# Designing a minibinder for a DUF2282 domain-containing protein

An arginine, long and positively charged, sits on a strand of our target, a DUF2282 domain-containing protein from Pseudomonadota. Facing it is a helical minibinder of 76 residues.

Target sequence: MKKIIMTAILLSLPFQAAASMDVQEGVALKGSIFAVKTSKKYSSVEGCTAAANAKSKVKGFTFNTTSQKCTLYKSIRGERKTTSSVSGKKS

Starting binder: DILKILIKIEEEMQKLSEKTNDFIEKLKEKVKKKNKKNKKTKKIKKILNKIQDAIDELFEYALAALEKLIQIILSL

Here is the predicted structure of the unmutated complex.
Amino acid sequence: MKKIIMTAILLSLPFQAAASMDVQEGVALKGSIFAVKTSKKYSSVEGCTAAANAKSKVKGFTFNTTSQKCTLYKSIRGERKTTSSVSGKKS
Amino acid sequence: DILKILIKIEEEMQKLSEKTNDFIEKLKEKVKKKNKKNKKTKKIKKILNKIQDAIDELFEYALAALEKLIQIILSL
Repeated sequence: MKKIIMTAILLSLPFQAAASMDVQEGVALKGSIFAVKTSKKYSSVEGCTAAANAKSKVKGFTFNTTSQKCTLYKSIRGERKTTSSVSGKKS
Repeated sequence: DILKILIKIEEEMQKLSEKTNDFIEKLKEKVKKKNKKNKKTKKIKKILNKIQDAIDELFEYALAALEKLIQIILSL
């Protein structure tokens, strides 16, 4: 009984986070820039995703795995292919 | 103080990025309305897209540098 309930709760939390952001590897976004974050707190896809979700005005992010830059966008007008970036868009 | 000035510059750069993109989008719309069938119209839109991409990259580099400077000052 307890294991089934705990499993359902754990599964729903990651699903809820994924539903808020469409993440793509090998894609960088183009658009109006809200901010660029470079500190250790934002030096991962996970940290950059959290930064984007924290601000309602942010529509998406590009994380550059080479430079470890987290770029946050106020608006998105396009995409470009790149091997060094992971990006996410809010639905 | 210096930190307040840097934060203000960061805010103004965010606003300028948005305004610049809005302006270029308006130019692209005017070009589209003026002559949809003209091959020169398609080329002009392509050039505007390249200019917009370059400007966004400049804002990204400038904001990244500014954020690093702010973090250095905050660590003092």

All structures and binding outcomes here are computed, not measured. The arginine is the target's R77. Each trial mutates the working design, meaning the best binder so far, and is compared with it.

## Trial 1: D to F at position 56

Problem: Which binds more strongly, the working design or a variant with D to F at position 56?

Solution: The working design, by a wide predicted margin. D56, on the binder's second helix, forms a salt bridge with target R77. Phenylalanine has no charge to offer, and the variant finds no reliable placement.

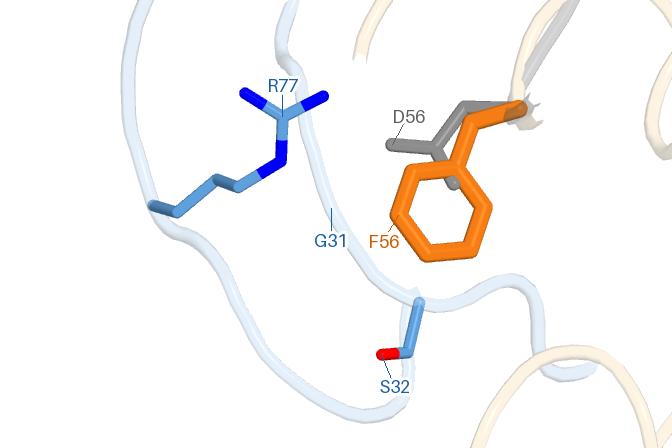
D to F at position 56, overlaid on the earlier pose near target G31, S32 and R77, with the old side chain gray, the new one orange and the target's residues blue. The close-ups each come from a single predicted structure, whose polar contacts are dashed; only those that persist from model to model count as bonds in the text.

## Trial 2: E to D at position 67

Problem: What does E to D at position 67 do to the strength of the complex?

Solution: It is predicted to strengthen it greatly. On the second helix, E67 only grazes target V36, K37 and T38. D67 rests against V36 and hydrogen-bonds to both the backbone and side chain of T38, while binder Q71 gains contact with target S39. The shorter side chain probably puts the same charge at a better distance from this loop. The variant becomes the working design.

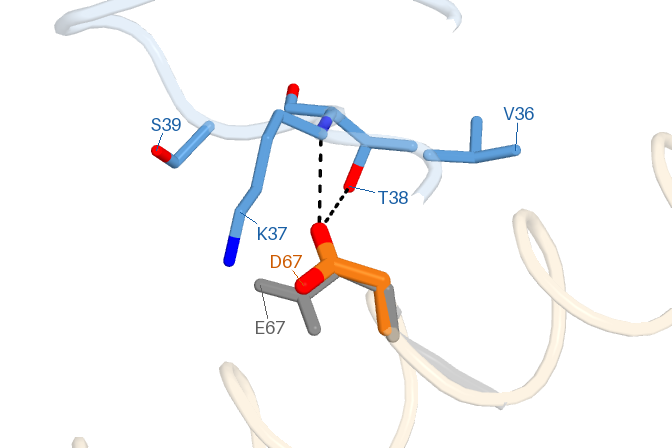
E to D at position 67, with target V36, K37, T38 and S39.

## Trial 3: Q to G at position 14, S to Q at position 17

Problem: Are Q to G at position 14 and S to Q at position 17 beneficial together?

Solution: No, they are predicted to be detrimental. Both lie on the first helix. Glycine gives up Q14's packing against target F34. Q17 keeps serine's hydrogen bond to the target's I33 backbone and adds one to G31, but binder E60 loses its salt bridge with target K69. Neither mutation can be singled out.

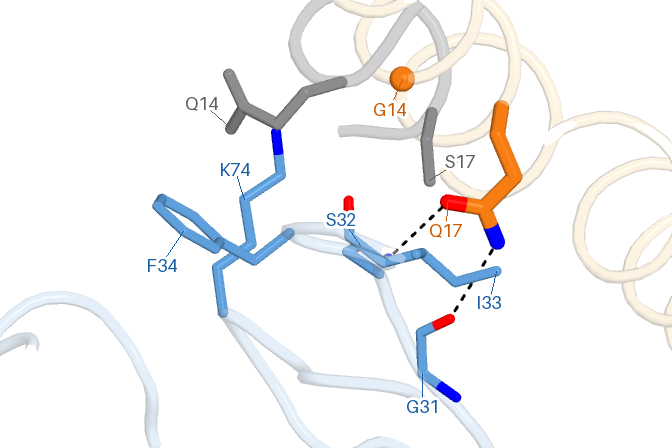
Q to G at position 14 and S to Q at position 17, with target G31, I33 and F34.

## Trial 4: D to K at position 56, E to K at position 60

Problem: Do D to K at position 56 and E to K at position 60 make a better binder?

Solution: No, it is predicted to be far worse, with no dependable pose. These second-helix acids pair with target R77 and K69 respectively, so lysines likely replace attraction with repulsion.

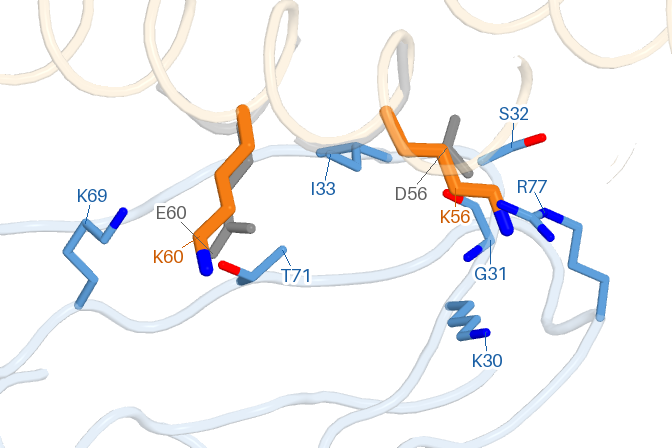
D to K at position 56 and E to K at position 60, overlaid on the earlier pose near target K69, T71 and R77.

## Trial 5: D to W at position 56

Problem: Is D to W at position 56 an upgrade?

Solution: No, it is a steep predicted downgrade, and the binder's placement becomes uncertain. Tryptophan can stack against arginine, but that apparently cannot replace the salt bridge to target R77.

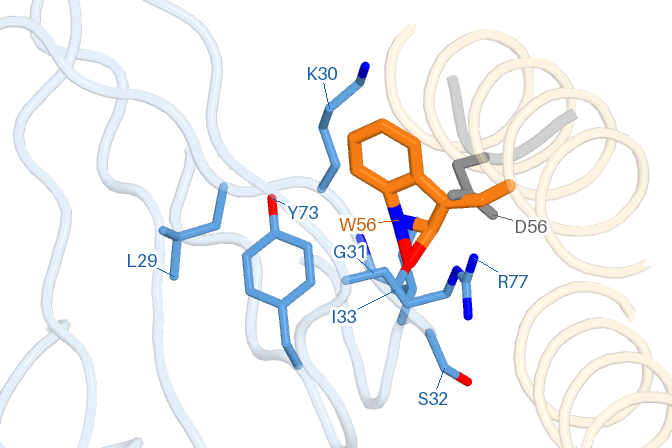
D to W at position 56, with target K30, I33, Y73 and R77.

## Trial 6: N to S at position 38

Problem: Suppose N to S at position 38 is introduced. What happens to binding?

Solution: Little change is expected. Neither residue in this binder loop makes lasting contact with the target, and the working design stays.

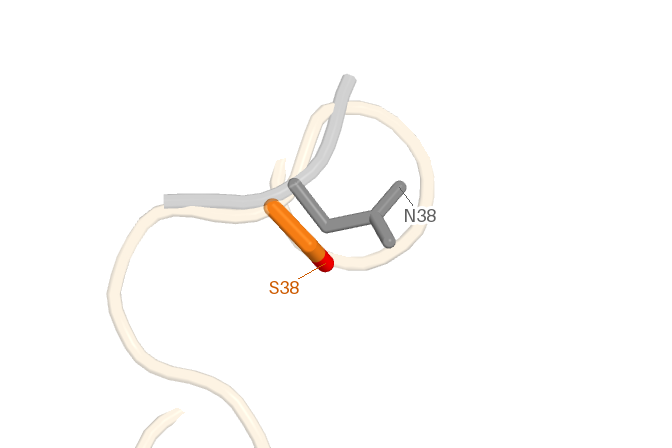
N to S at position 38, with no target residue close enough to draw.

## Trial 7: D to V at position 56

Problem: Which binds more strongly, the working design or a variant with D to V at position 56?

Solution: The prediction heavily favors the working design. Even compact valine leaves the pose unresolved, so bulk alone is an unlikely explanation. Every replacement so far removes the negative charge facing target R77.

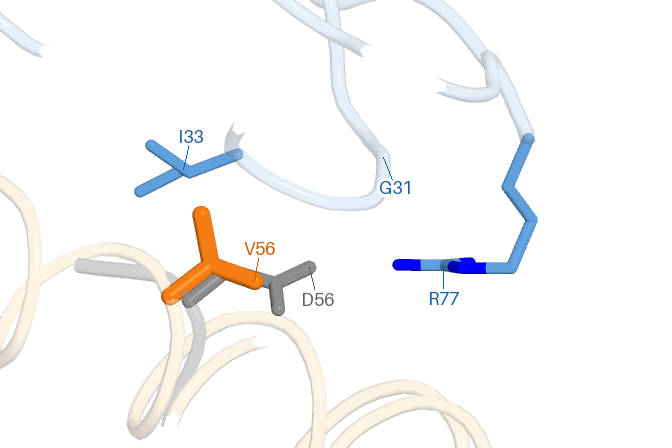
D to V at position 56, with target G31, I33 and R77.

## Trial 8: Q to G at position 14, E to N at position 25

Problem: What do Q to G at position 14 and E to N at position 25 do to the complex?

Solution: Nothing notable is predicted, and the working design stays. On the first helix, G14 merely brushes target F34, and N25 loses E25's faint contact with target R77. Tolerance of glycine here hints that Q17 caused the trouble in trial 3, though neither was tested alone.

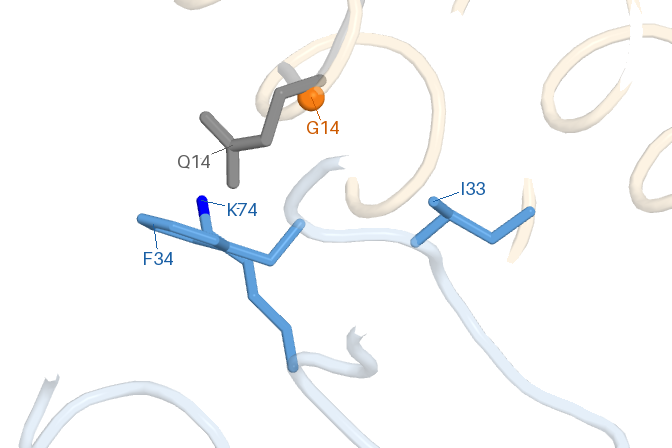
Q to G at position 14, with target I33, F34 and K74.

## Trial 9: Q to M at position 52

Problem: Is Q to M at position 52 beneficial?

Solution: No, it is predicted to be highly detrimental. Both second-helix residues lie against target R77, though binder A64 loses contact with target V36. A polar amide may suit the arginine better, but the contacts do not explain so large a drop.

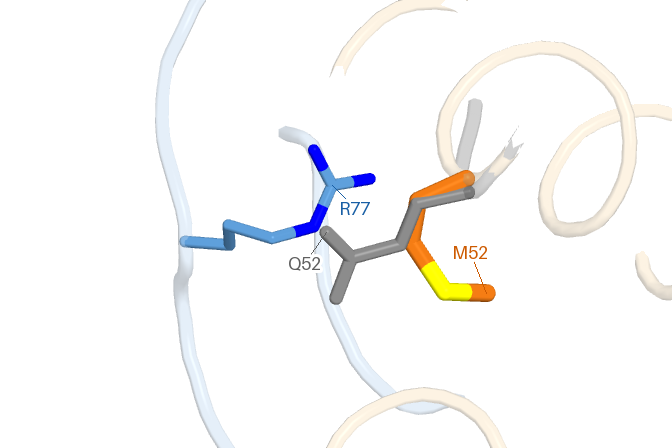
Q to M at position 52, with target R77.

## Trial 10: S to F at position 17, L to Y at position 63

Problem: Do S to F at position 17 and L to Y at position 63 make a better binder?

Solution: No, a much worse one is predicted. F17 trades serine's backbone hydrogen bond for packing against target S32 and I33. On the second helix, Y63 keeps leucine's contacts with target I33 and V36, reaches A35 and hydrogen-bonds to the I33 backbone. However, binder N21 loses its hydrogen bond to target R77. Two added rings may crowd the first helix out of position.

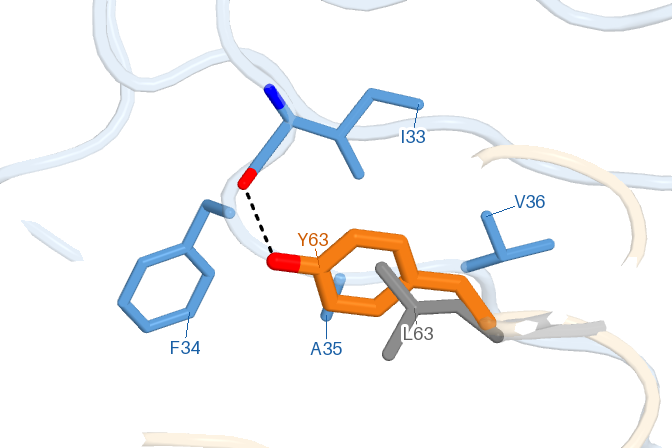
L to Y at position 63, with target I33, F34, A35 and V36.

## Trial 11: K to V at position 45, A to V at position 64

Problem: Is combining K to V at position 45 with A to V at position 64 an upgrade?

Solution: No, it is a predicted downgrade. On the second helix, position 45 stays clear of the target. V64 touches target V36 as alanine does, but binder D67 loses that contact. Crowding is possible, as is valine's poor fit in helices at either position.

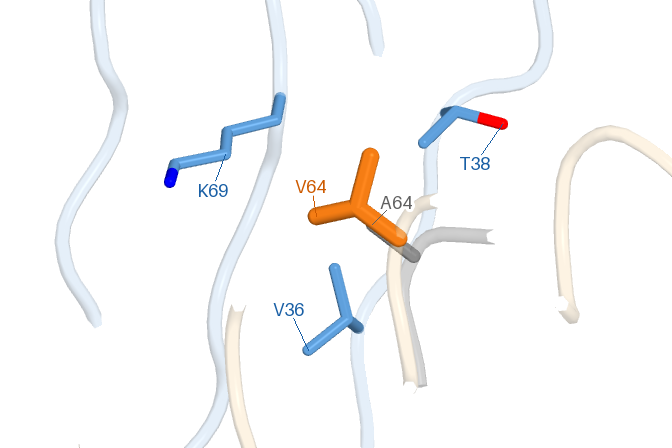
A to V at position 64, with target V36, T38 and K69.

## Trial 12: F to Q at position 59

Problem: Suppose F to Q at position 59 is introduced. What happens to binding?

Solution: It is expected to weaken sharply. Both second-helix residues scarcely reach target I33, yet binder N21 loses contact with target S32, and binder E60 loses its salt bridge with target K69. The ring may brace the helices that present these side chains.

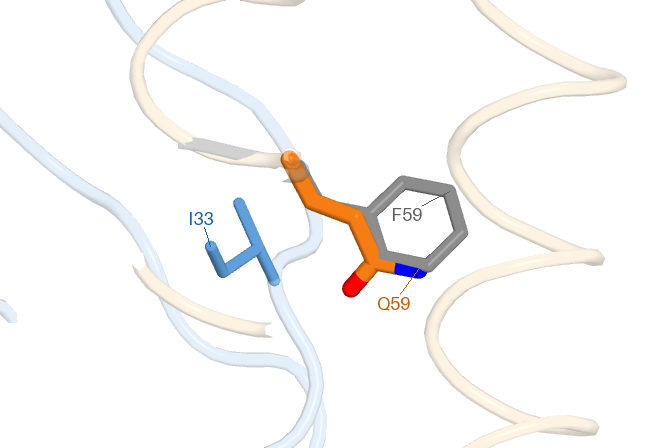
F to Q at position 59, with target I33.

## Trial 13: E to R at position 57, E to F at position 60

Problem: Which binds more strongly, the working design or a variant with E to R at position 57 and E to F at position 60?

Solution: The working design is predicted to be far stronger. Position 57, on the second helix, has no stable target contact either way. F60 touches target V36 but forfeits glutamate's salt bridge with K69 and hydrogen bond to T71. Those losses may matter, as may removing two acids near a lysine-rich surface.

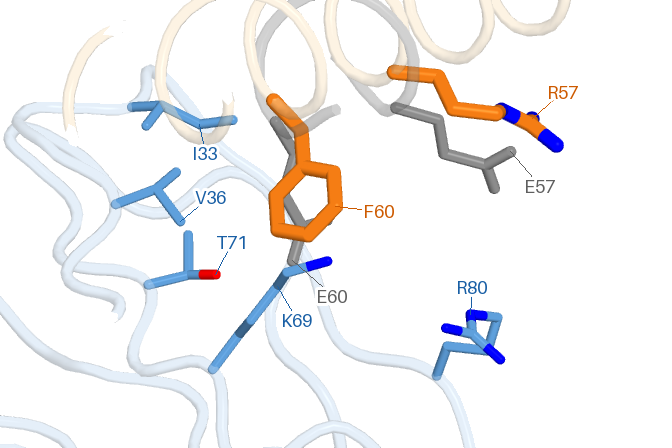
E to R at position 57 and E to F at position 60, with target V36, K69, T71 and R80.

## Trial 14: N to S at position 21, K to I at position 68

Problem: What do N to S at position 21 and K to I at position 68 do to the complex?

Solution: They are predicted to weaken it greatly. On the first helix, N21 rests on target S32 and hydrogen-bonds to R77, which serine seems too short to reach. On the second, I68 preserves lysine's contact with target T38. The lost bond is a plausible cause, though not isolated.

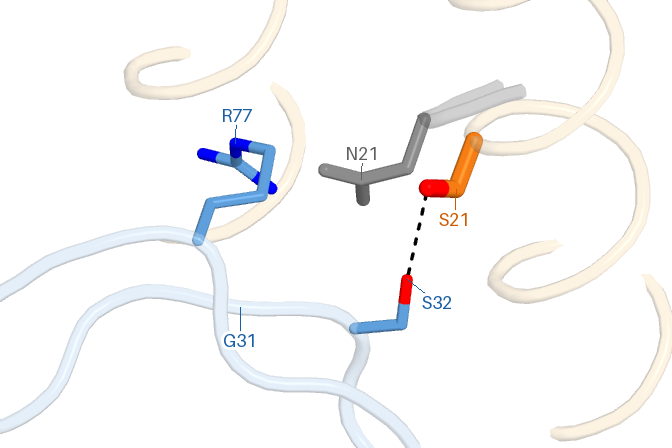
N to S at position 21, with target G31, S32 and R77.

## Trial 15: E to Q at position 18

Problem: Is E to Q at position 18 beneficial?

Solution: No, it is predicted to be inconsequential, and the working design stays. This first-helix residue exchanges a salt bridge with target K74 for a hydrogen bond to S32, which may compensate.

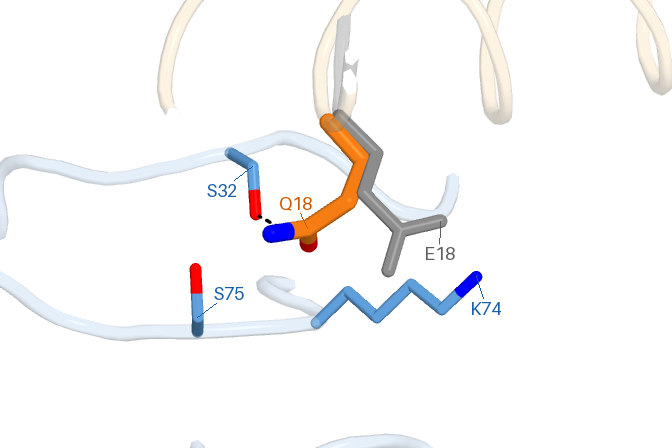
E to Q at position 18, with target S32, K74 and S75.

## Trial 16: K to E at position 40, L to F at position 63

Problem: Do K to E at position 40 and L to F at position 63 make a better binder?

Solution: Yes, it is predicted to be better, and both mutations are kept. Position 40, on the second helix, remains out of contact. F63 extends leucine's packing on target I33 and V36 to F34 and A35. Binder E25 and Q52 gain a salt bridge and a hydrogen bond, respectively, with target R77, although binder E60 loses its bridge to K69. Broader hydrophobic coverage may help, as may a more negative charge. Since the ring at 63 in trial 10 also had a partner mutation, its own effect remains uncertain.

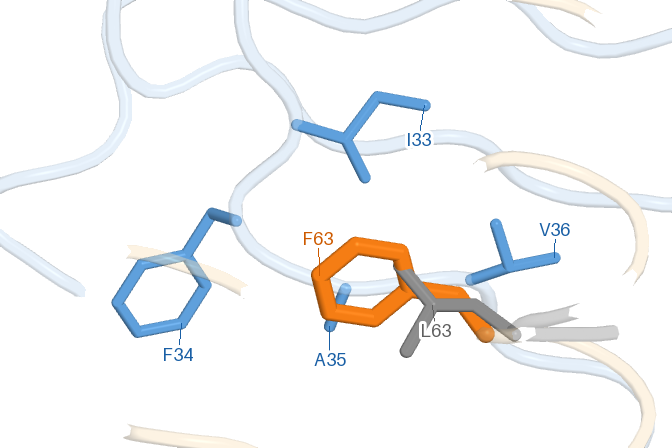
L to F at position 63, with target I33, F34, A35 and V36.

## The final design

The best design overall carries E to D at position 67, K to E at position 40 and L to F at position 63. It is predicted to bind far better than the start, with a confidently modelled interface.

Final binder: DILKILIKIEEEMQKLSEKTNDFIEKLKEKVKKKNKKNKETKKIKKILNKIQDAIDELFEYAFAALDKLIQIILSL

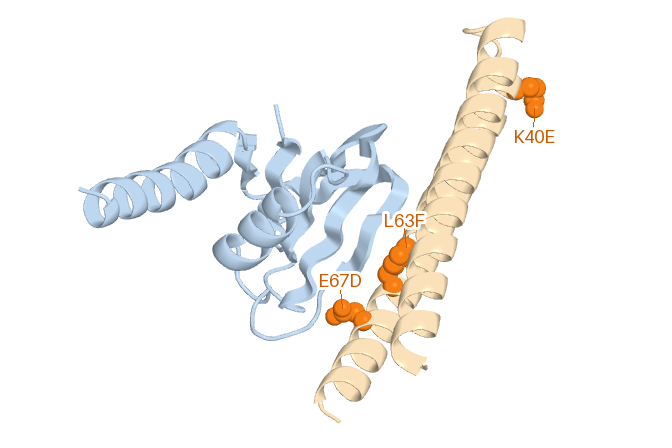
The final complex, with the target pale blue, the binder pale orange and the side chains that differ from the start as orange spheres.

## What this target wants

The predictions favor acidic and polar binder residues around target R77: above all D56, supported by N21, Q52 and D53, which also pairs with target K30. Along the target's strand from I33 to V36, they favor small, polar S17, hydrophobic F63 and small A64, with E60 bonding to target T71 and F59 probably bracing the binder. At the target's T38 loop, short, acidic D67 gives the clearest gain.

Binder positions 14, 18 and 38 appear more forgiving. The predictions argue against removing the acid at 56, methionine at 52 and glutamine at 59. Less directly, from paired mutations, they discourage enlarging 17 or 64, shortening 21 and replacing the acid at 60.